Researcher: The target is a DUF4878 domain-containing protein from Rhodoferax.

Target sequence: MHFTFKPLHILFATGTLLMLSACGGAPSEGDIKTAIEKQMTAEAKGMAQMGGKQASDMMKNLLPEIKSVKKIGCKEDGEKAYKCDVEMEVSQMGNTNKGIAPIRFVKGSDGWIASK

Starting nanobody: EVQLVESGGGLVQAGGSLRLFCAASGFTADDYLIAWLRQAPGKRREWVALITFLGITLYADSVKDRFTISRDNAKNTVSLQMNSLKPEDTAIYFCARYDNSGEILWGQGTQVTVSS

The predicted pose of the binder on its target:
Amino acid sequence: MHFTFKPLHILFATGTLLMLSACGGAPSEGDIKTAIEKQMTAEAKGMAQMGGKQASDMMKNLLPEIKSVKKIGCKEDGEKAYKCDVEMEVSQMGNTNKGIAPIRFVKGSDGWIASK
Amino acid sequence: EVQLVESGGGLVQAGGSLRLFCAASGFTADDYLIAWLRQAPGKRREWVALITFLGITLYADSVKDRFTISRDNAKNTVSLQMNSLKPEDTAIYFCARYDNSGEILWGQGTQVTVSS
């Protein structure tokens, strides 16, 4: 089994301050964790459709558990949407890894939706 | 038009290498789970490798350590590097996109033939 977690160089443009107009709009760390977990669950369901029960069972056993989420920073990326650099600590098959990934969040009627 | 197009298939001798490409049009491939599947004559379609929206890769046991899935976001493609090819790898290879709604977008497939 091969698992990769891409490290991200954090190169926020020096002039990229959290803009005053978006202080209450960005997702919280709890929102981020929930949105990512929801997306991973949806992906596991998709594997069941493509590869049947065996593939779905393999995916469920190999999905990482998100231990913690830290919001490094977010910037607006369209209406009700933010691109955030998210530090995650993930546990998979007894191994714990930490890394930073850029993830996009769009606020829907039922909470935040994670994408890239 | 939203589509996936596979390329890079062909005839190769056992022990050789081949690189397949899955080009996405009308959407950003990096936002989605992209999978490679294959179908040998007379057999069911089976999954081969996948890369999640977070960049986590998973492989079927039969191709583990020989195949590598990766993204090239500049070209909006997902590729499958296939090394140490065996006659058993002979199949039509498909890429597929799974979205959060449960829909699957399929490419038309590319033939890989591994001769003895």
């Amino acid at each position: 089994m091969h698992f990769t977690f891409k490290p991200l160089h954090i190169l926020f443009a020096t002039g990229t301050l959290l803009m005053l107009s978006a202080c209450g709009g960005a997702p919280s760390e709890g929102d981020i964790k929930t949105a990512i977990e929801k997306q991973m669950t949806a992906e596991a369901k998709g594997m069941a459709q493509m590869g049947g029960k065996q593939a779905s069972d393999m995916m469920k056993n190999l999905l990482p558990e998100i231990k913690s989420v830290k919001k490094i920073g977010c910037k607006e990326d369209g209406e009700k949407a933010y691109k955030c650099d998210v530090e995650m600590e993930v546990s998979q098959m007894g191994n714990t890894n930490k890394g930073i990934a850029p993830i996009r969040f769009v606020k829907g009627s039922d909470g935040w939706i994670a994408s890239k | 038009e939203v589509q996936l197009v596979e390329s890079g298939g062909g005839l190769v001798q056992a022990g050789g290498s081949l690189r397949l490409f899955c080009a996405a049009s009308g959407f950003t491939a990096d936002d989605y789970l992209i999978a490679w599947l294959r179908q040998a004559p007379g057999k069911r379609r089976e999954w081969v490798a996948l890369i999640t929206f977070l960049g986590i890769t998973l492989y079927a046991d039969s191709v583990k350590d020989r195949f590598t899935i990766s993204r090239d976001n500049a070209k909006n493609t997902v590729s499958l590097q296939m090394n140490s090819l065996k006659p058993e790898d002979t199949a039509i290879y498909f890429c597929a996109r799974y979205d959060n709604s449960g829909e699957i977008l399929w490419g038309q497939g590319t033939q890989v033939t591994v001769s003895s």

Modeller: Every structure and effect on binding here is a computed prediction, not a measurement.

Researcher: Numbering each chain sequentially, what does F53R in the binder's CDR2 do?

Modeller: It is predicted to weaken binding. Phe53 lies against the target's Gln39, Glu43, Ala114 and Ser115, with backbone hydrogen bonds to Glu43 and Lys116. With arginine, the binder cannot be placed reliably. Perhaps a flexible, charged side chain replaces that nonpolar packing poorly. The starting design remains the incumbent.

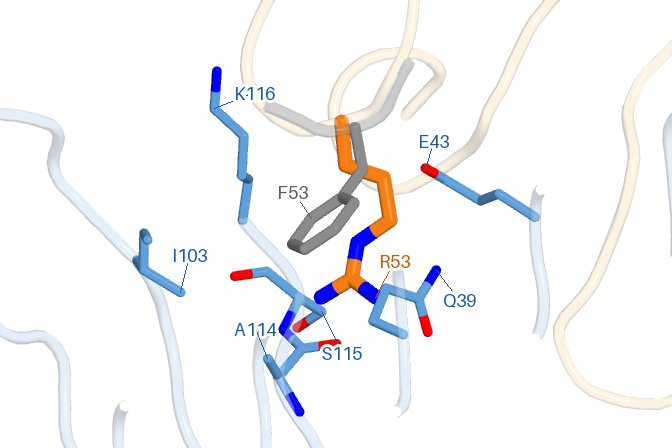
F53R laid onto the earlier pose, with the old side chain gray, the new one orange, and target residues including Gln39, Glu43 and Lys116 blue. These views use one predicted model apiece and draw its polar contacts as dashes; the text follows the consensus of the predictions, so the two can differ.

Researcher: What about I56F/L58I, also in CDR2?

Modeller: Predicted binding is improved, and this variant becomes the incumbent. Phe56 keeps isoleucine's contact with the target's Pro64 and also reaches Val90, while Ile58 meets the target's Met59 and Leu62 as leucine does. The larger ring plausibly covers more hydrophobic surface, though neither mutation is tested alone.

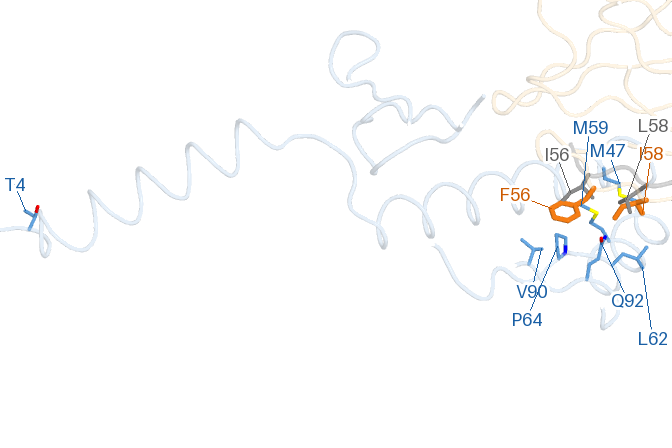
I56F/L58I with target residues including Met59, Leu62, Pro64 and Val90.

Researcher: And D31N/I34V in CDR1?

Modeller: Predicted affinity is higher, so both carry forward. Asp31 only grazes the target's Lys116, whereas Asn31 rests against it and hydrogen-bonds to its backbone. Position 34 makes no lasting target contact either way. The amide, which can donate as well as accept hydrogen bonds, may suit this spot. Meanwhile, binder Thr52 loses its packing against target Glu43, and binder Arg71 comes near the similarly charged Lys116.

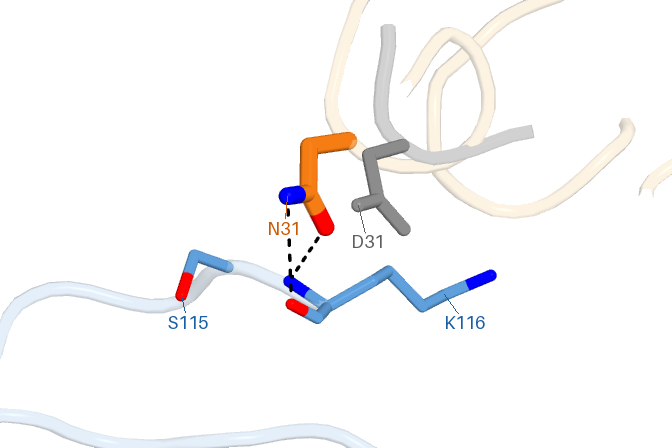
D31N beside the target's Ser115 and Lys116.

Researcher: How does D30E/Y98F fare, across CDR1 and CDR3?

Modeller: It is expected to hurt, and is dropped. Glu30 touches the target's Lys116 but lacks Asp30's salt bridge. Tyr98 hydrogen-bonds to the backbone of target Ala42; Phe98, without the hydroxyl, sits further along that helix, on Gly46, Met47 and Met50. The pose shifts, and either lost polar interaction could matter.

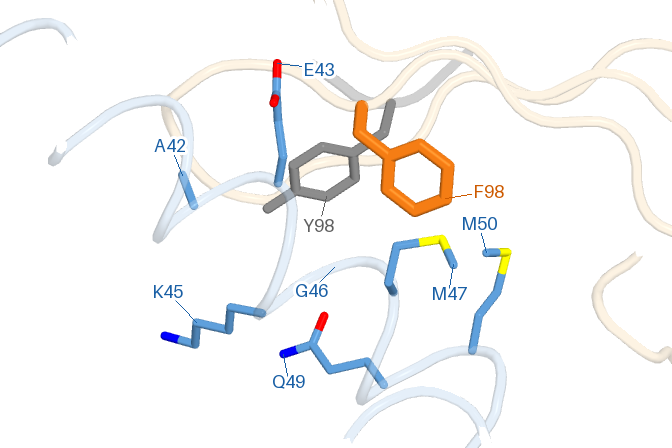
Y98F with target residues including Ala42, Gly46, Met47 and Met50.

Researcher: What happens with F56K/I104H, in CDR2 and CDR3?

Modeller: Predicted binding is greatly reduced. In the incumbent, Phe56 covers the target's Pro64 and Val90, and Ile104 lies against its Gln49 and Met50. The variant has no dependable pose. Putting polar side chains at both hydrophobic contacts is a likely cause, but their shares cannot be separated.

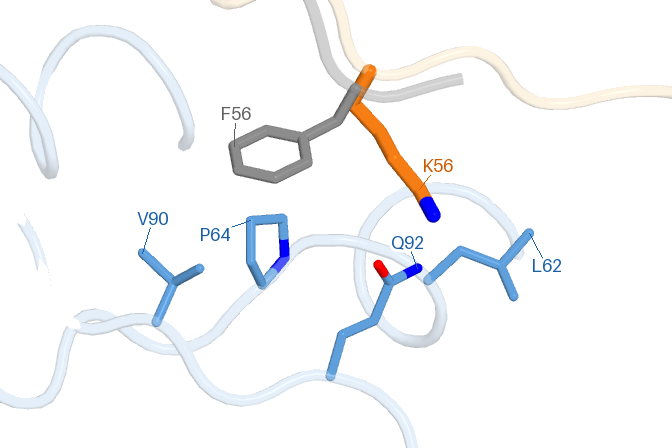
F56K near the target's Leu62, Pro64, Val90 and Gln92.

Researcher: And N31L/T52I, in CDR1 and CDR2?

Modeller: Predicted affinity is lower. Ile52 reaches the target's Glu43 and Pro64, where threonine only brushes Glu43, but Leu31 gives up asparagine's hydrogen bond and packing with target Lys116. The binder shifts, and its Phe53 loses the backbone bond to Lys116 too. The extra nonpolar contact apparently fails to repay those losses.

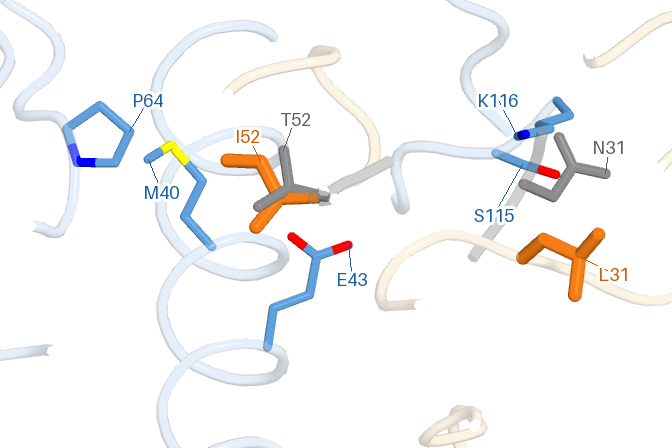
N31L/T52I with target residues including Glu43, Pro64 and Lys116.

Researcher: What does A29I do in CDR1?

Modeller: It is predicted to strengthen binding, and joins the incumbent. Neither alanine nor isoleucine holds a contact with the target here. A backbone hydrogen bond appears between binder Gly102 and target Gln49, so the effect may be indirect; the local contacts do not explain it.

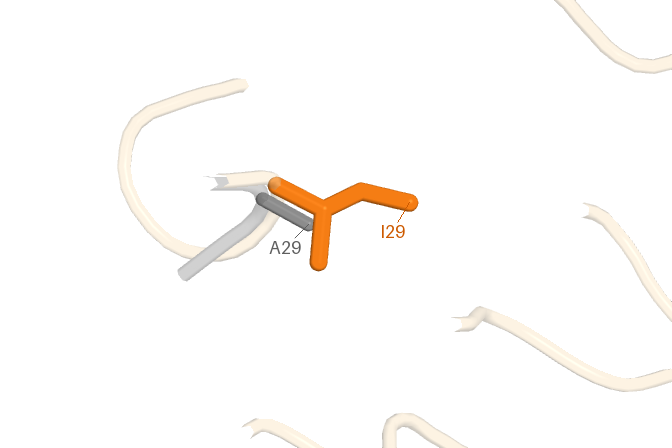
A29I, with no target residue close enough to draw.

Researcher: What about L54V/T57H in CDR2?

Modeller: This pair is expected to hurt. Val54 retains leucine's contact with target Met88, while His57 loses threonine's faint touch on target Gln92. Elsewhere, binder Asn31 loses its bond to the target's Lys116 backbone, and binder Ile58 leaves target Met59. The cost may lie in those knock-on changes.

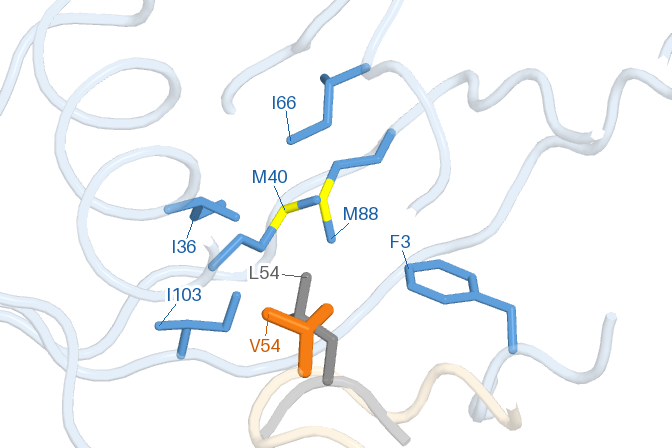
L54V among target residues including Ile36, Met40, Met88 and Ile103.

Researcher: And I58R/G102N, in CDR2 and CDR3?

Modeller: Predicted affinity is much lower. Ile58 sits on the target's Met59, Leu62 and Leu63, whereas Arg58 meets its Asn61 and Leu62. Asn102 hardly reaches target Gln49, losing glycine's backbone bond. A charge probably suits that hydrophobic patch poorly, and replacing glycine may also restrict the loop.

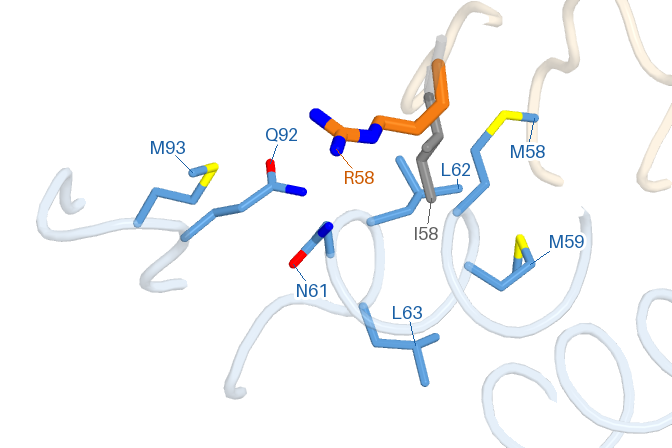
I58R with target residues including Met59, Asn61, Leu62 and Leu63.

Researcher: How does L50I/F53A in CDR2 compare?

Modeller: It is predicted to weaken binding sharply. Ile50 keeps the contact with target Met47 and adds Met58. Ala53 retains a backbone bond to target Glu43, but loses the one to Lys116 and the ring's packing across Gln39, Ile103 and Ala114 through Lys116. Binder Asn31 also lets go of Lys116. A methyl group seems too small for this site.

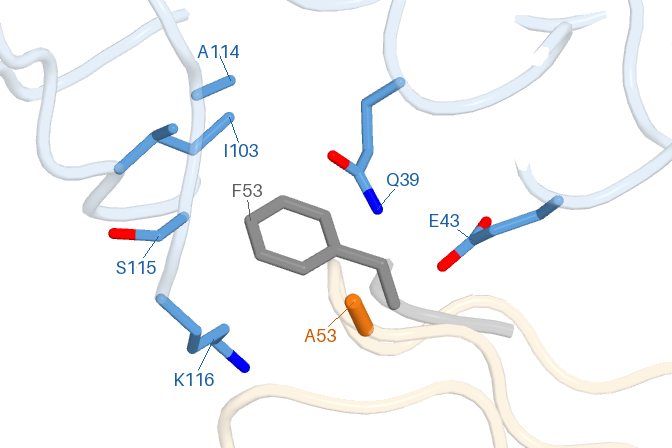
F53A with target residues including Gln39, Glu43, Ile103 and Lys116.

Researcher: What about F53L/Y98I?

Modeller: Predicted binding is improved, giving a new incumbent. Leu53 preserves the backbone bonds and still meets the target's Gln39, Ser115 and Lys116. Ile98 trades tyrosine's hydrogen bond, by now to target Gln49, for broader packing along the helix at Glu43, Gly46, Met47 and Met50. As the pose shifts, binder Asn100 reaches target Ile113 and binder Ser101 gains a backbone bond to target Lys45. A compact side chain may let CDR3 settle against the helix, although the mutations arrive together.

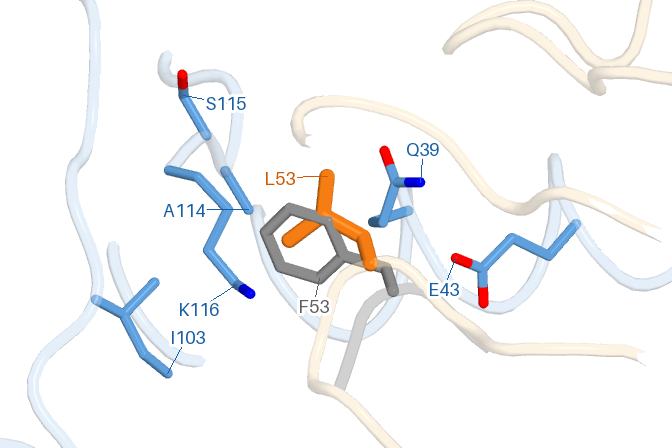
F53L with target residues including Gln39, Glu43, Ser115 and Lys116.

Researcher: And N100D in CDR3?

Modeller: Predicted binding is strongly reduced. Asp100 still touches the target's Ile113 but loses asparagine's hydrogen bond to Gln39. Binder Ser101 and Ile104 also lose their respective holds on target Lys45 and Gly46. Aspartate is similar in size, so the missing donor or the added negative charge is the likely problem.

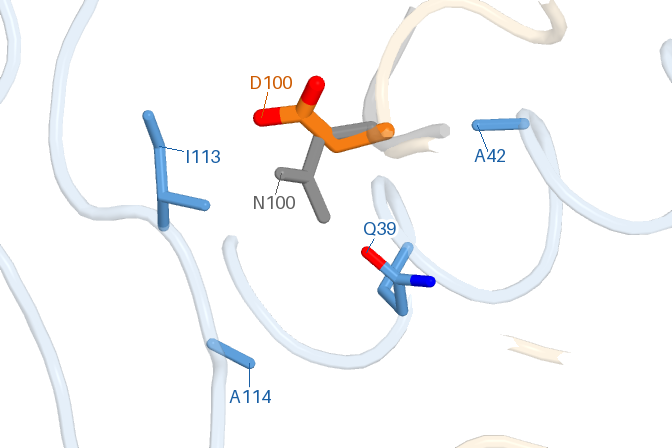
N100D beside the target's Gln39, Ala42, Ile113 and Ala114.

Researcher: What does F56Y/I98Y do?

Modeller: It is expected to hurt considerably. Tyr56 keeps target Pro64 but loses Val90. Tyr98 regains the hydrogen bond to target Gln49 while giving up Glu43 and Met47, and other CDR3 contacts fall away. This fits a preference for close nonpolar packing at these sites, without showing which matters more.

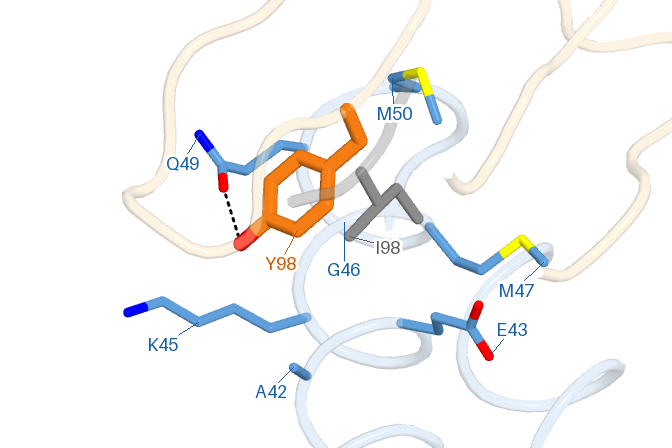
I98Y with target residues including Glu43, Gly46, Met47 and Gln49.

Researcher: And L33Y/I98F, in CDR1 and CDR3?

Modeller: Predicted affinity is far lower. The incumbent's Leu33 and Ile98 both press against the target's Glu43 and Met47. Two aromatic rings might crowd that shared helix face, but the variant's placement is too uncertain to tell.

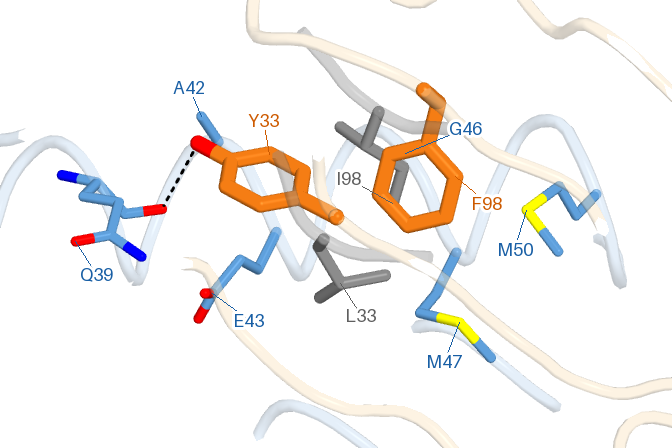
L33Y/I98F with target residues including Glu43, Gly46, Met47 and Met50.

Researcher: How about N31K/Y59F, in CDR1 and CDR2?

Modeller: Predicted binding is reduced. Asn31 hydrogen-bonds to the target's Ser115 and the backbone of Lys116; Lys31 merely skims Lys116, possibly repelled by its charge. Phe59 loses tyrosine's marginal contact with target Leu62. The pose also moves, shedding CDR3 contacts with the target's Lys45, Gly46 and Ile113.

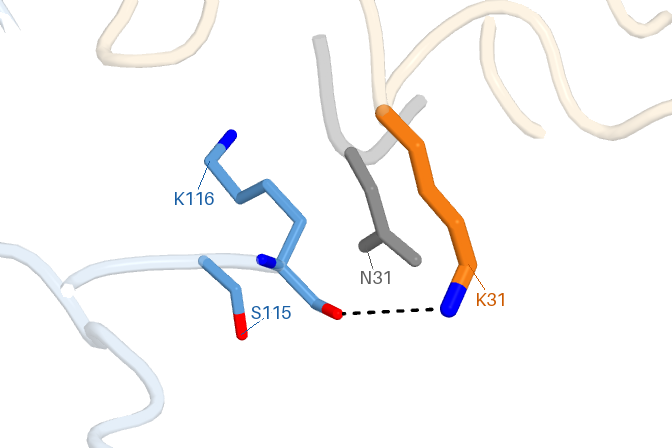
N31K beside the target's Ser115 and Lys116.

Researcher: What happens with A96G/S101N in CDR3?

Modeller: Predicted binding is essentially unchanged, and the incumbent stays. Position 96 only brushes target Met50 either way. Asn101 keeps serine's backbone bond to target Lys45, which presumably depends little on the side chain. Binder Leu53 loses contact with target Ser115 at no evident cost.

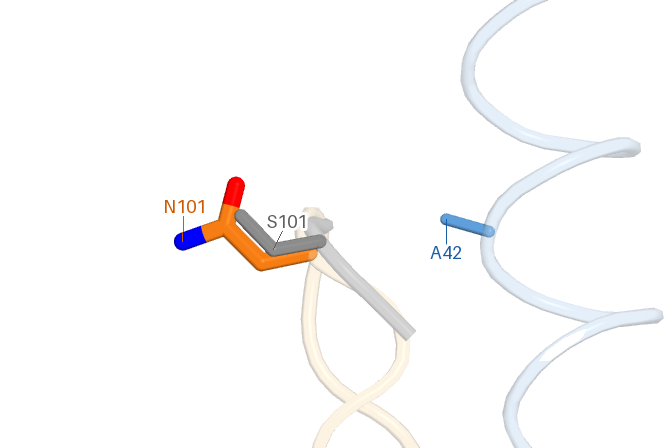
S101N near the target's Ala42.

Researcher: Which design is best overall?

Modeller: The incumbent carrying A29I/D31N/I34V/F53L/I56F/L58I/Y98I. Its predicted binding is much improved over the start, and its interface is modelled with confidence.

Final sequence: EVQLVESGGGLVQAGGSLRLFCAASGFTIDNYLVAWLRQAPGKRREWVALITLLGFTIYADSVKDRFTISRDNAKNTVSLQMNSLKPEDTAIYFCARIDNSGEILWGQGTQVTVSS

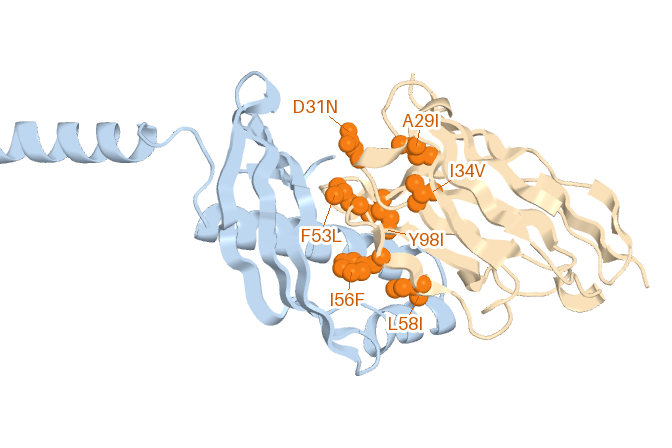
The whole final complex, with the target pale blue, the binder pale orange, and side chains that differ from the start as orange spheres.

Researcher: What does this target want from a binder?

Modeller: The predictions favor hydrophobic cover for the target helix from Glu43 to Met50, supplied by the binder's Leu33, Leu50, Ile98 and Ile104, with framework Leu37, Trp47 and Trp106 around target Met50. In CDR2 they favor a sizeable nonpolar residue such as leucine at 53, phenylalanine at 56 against the target's Pro64 and Val90, and isoleucine at 58 against its Leu62 and Leu63. Isoleucine at binder position 29 is expected to help without direct contact.

Around that core, they favor neutral amides: binder Asn31 for the target's Ser115 and Lys116, and binder Asn100 for its Gln39. The binder's Asp30 adds a salt bridge to Lys116.

The clearest things to avoid are arginine at 53 and aspartate at 100, each tested alone. With less certainty, since the mutations come in pairs, the predictions also disfavor positive charges at 31, 56 and 58, alanine at 53, and aromatic rings at 33 and 98.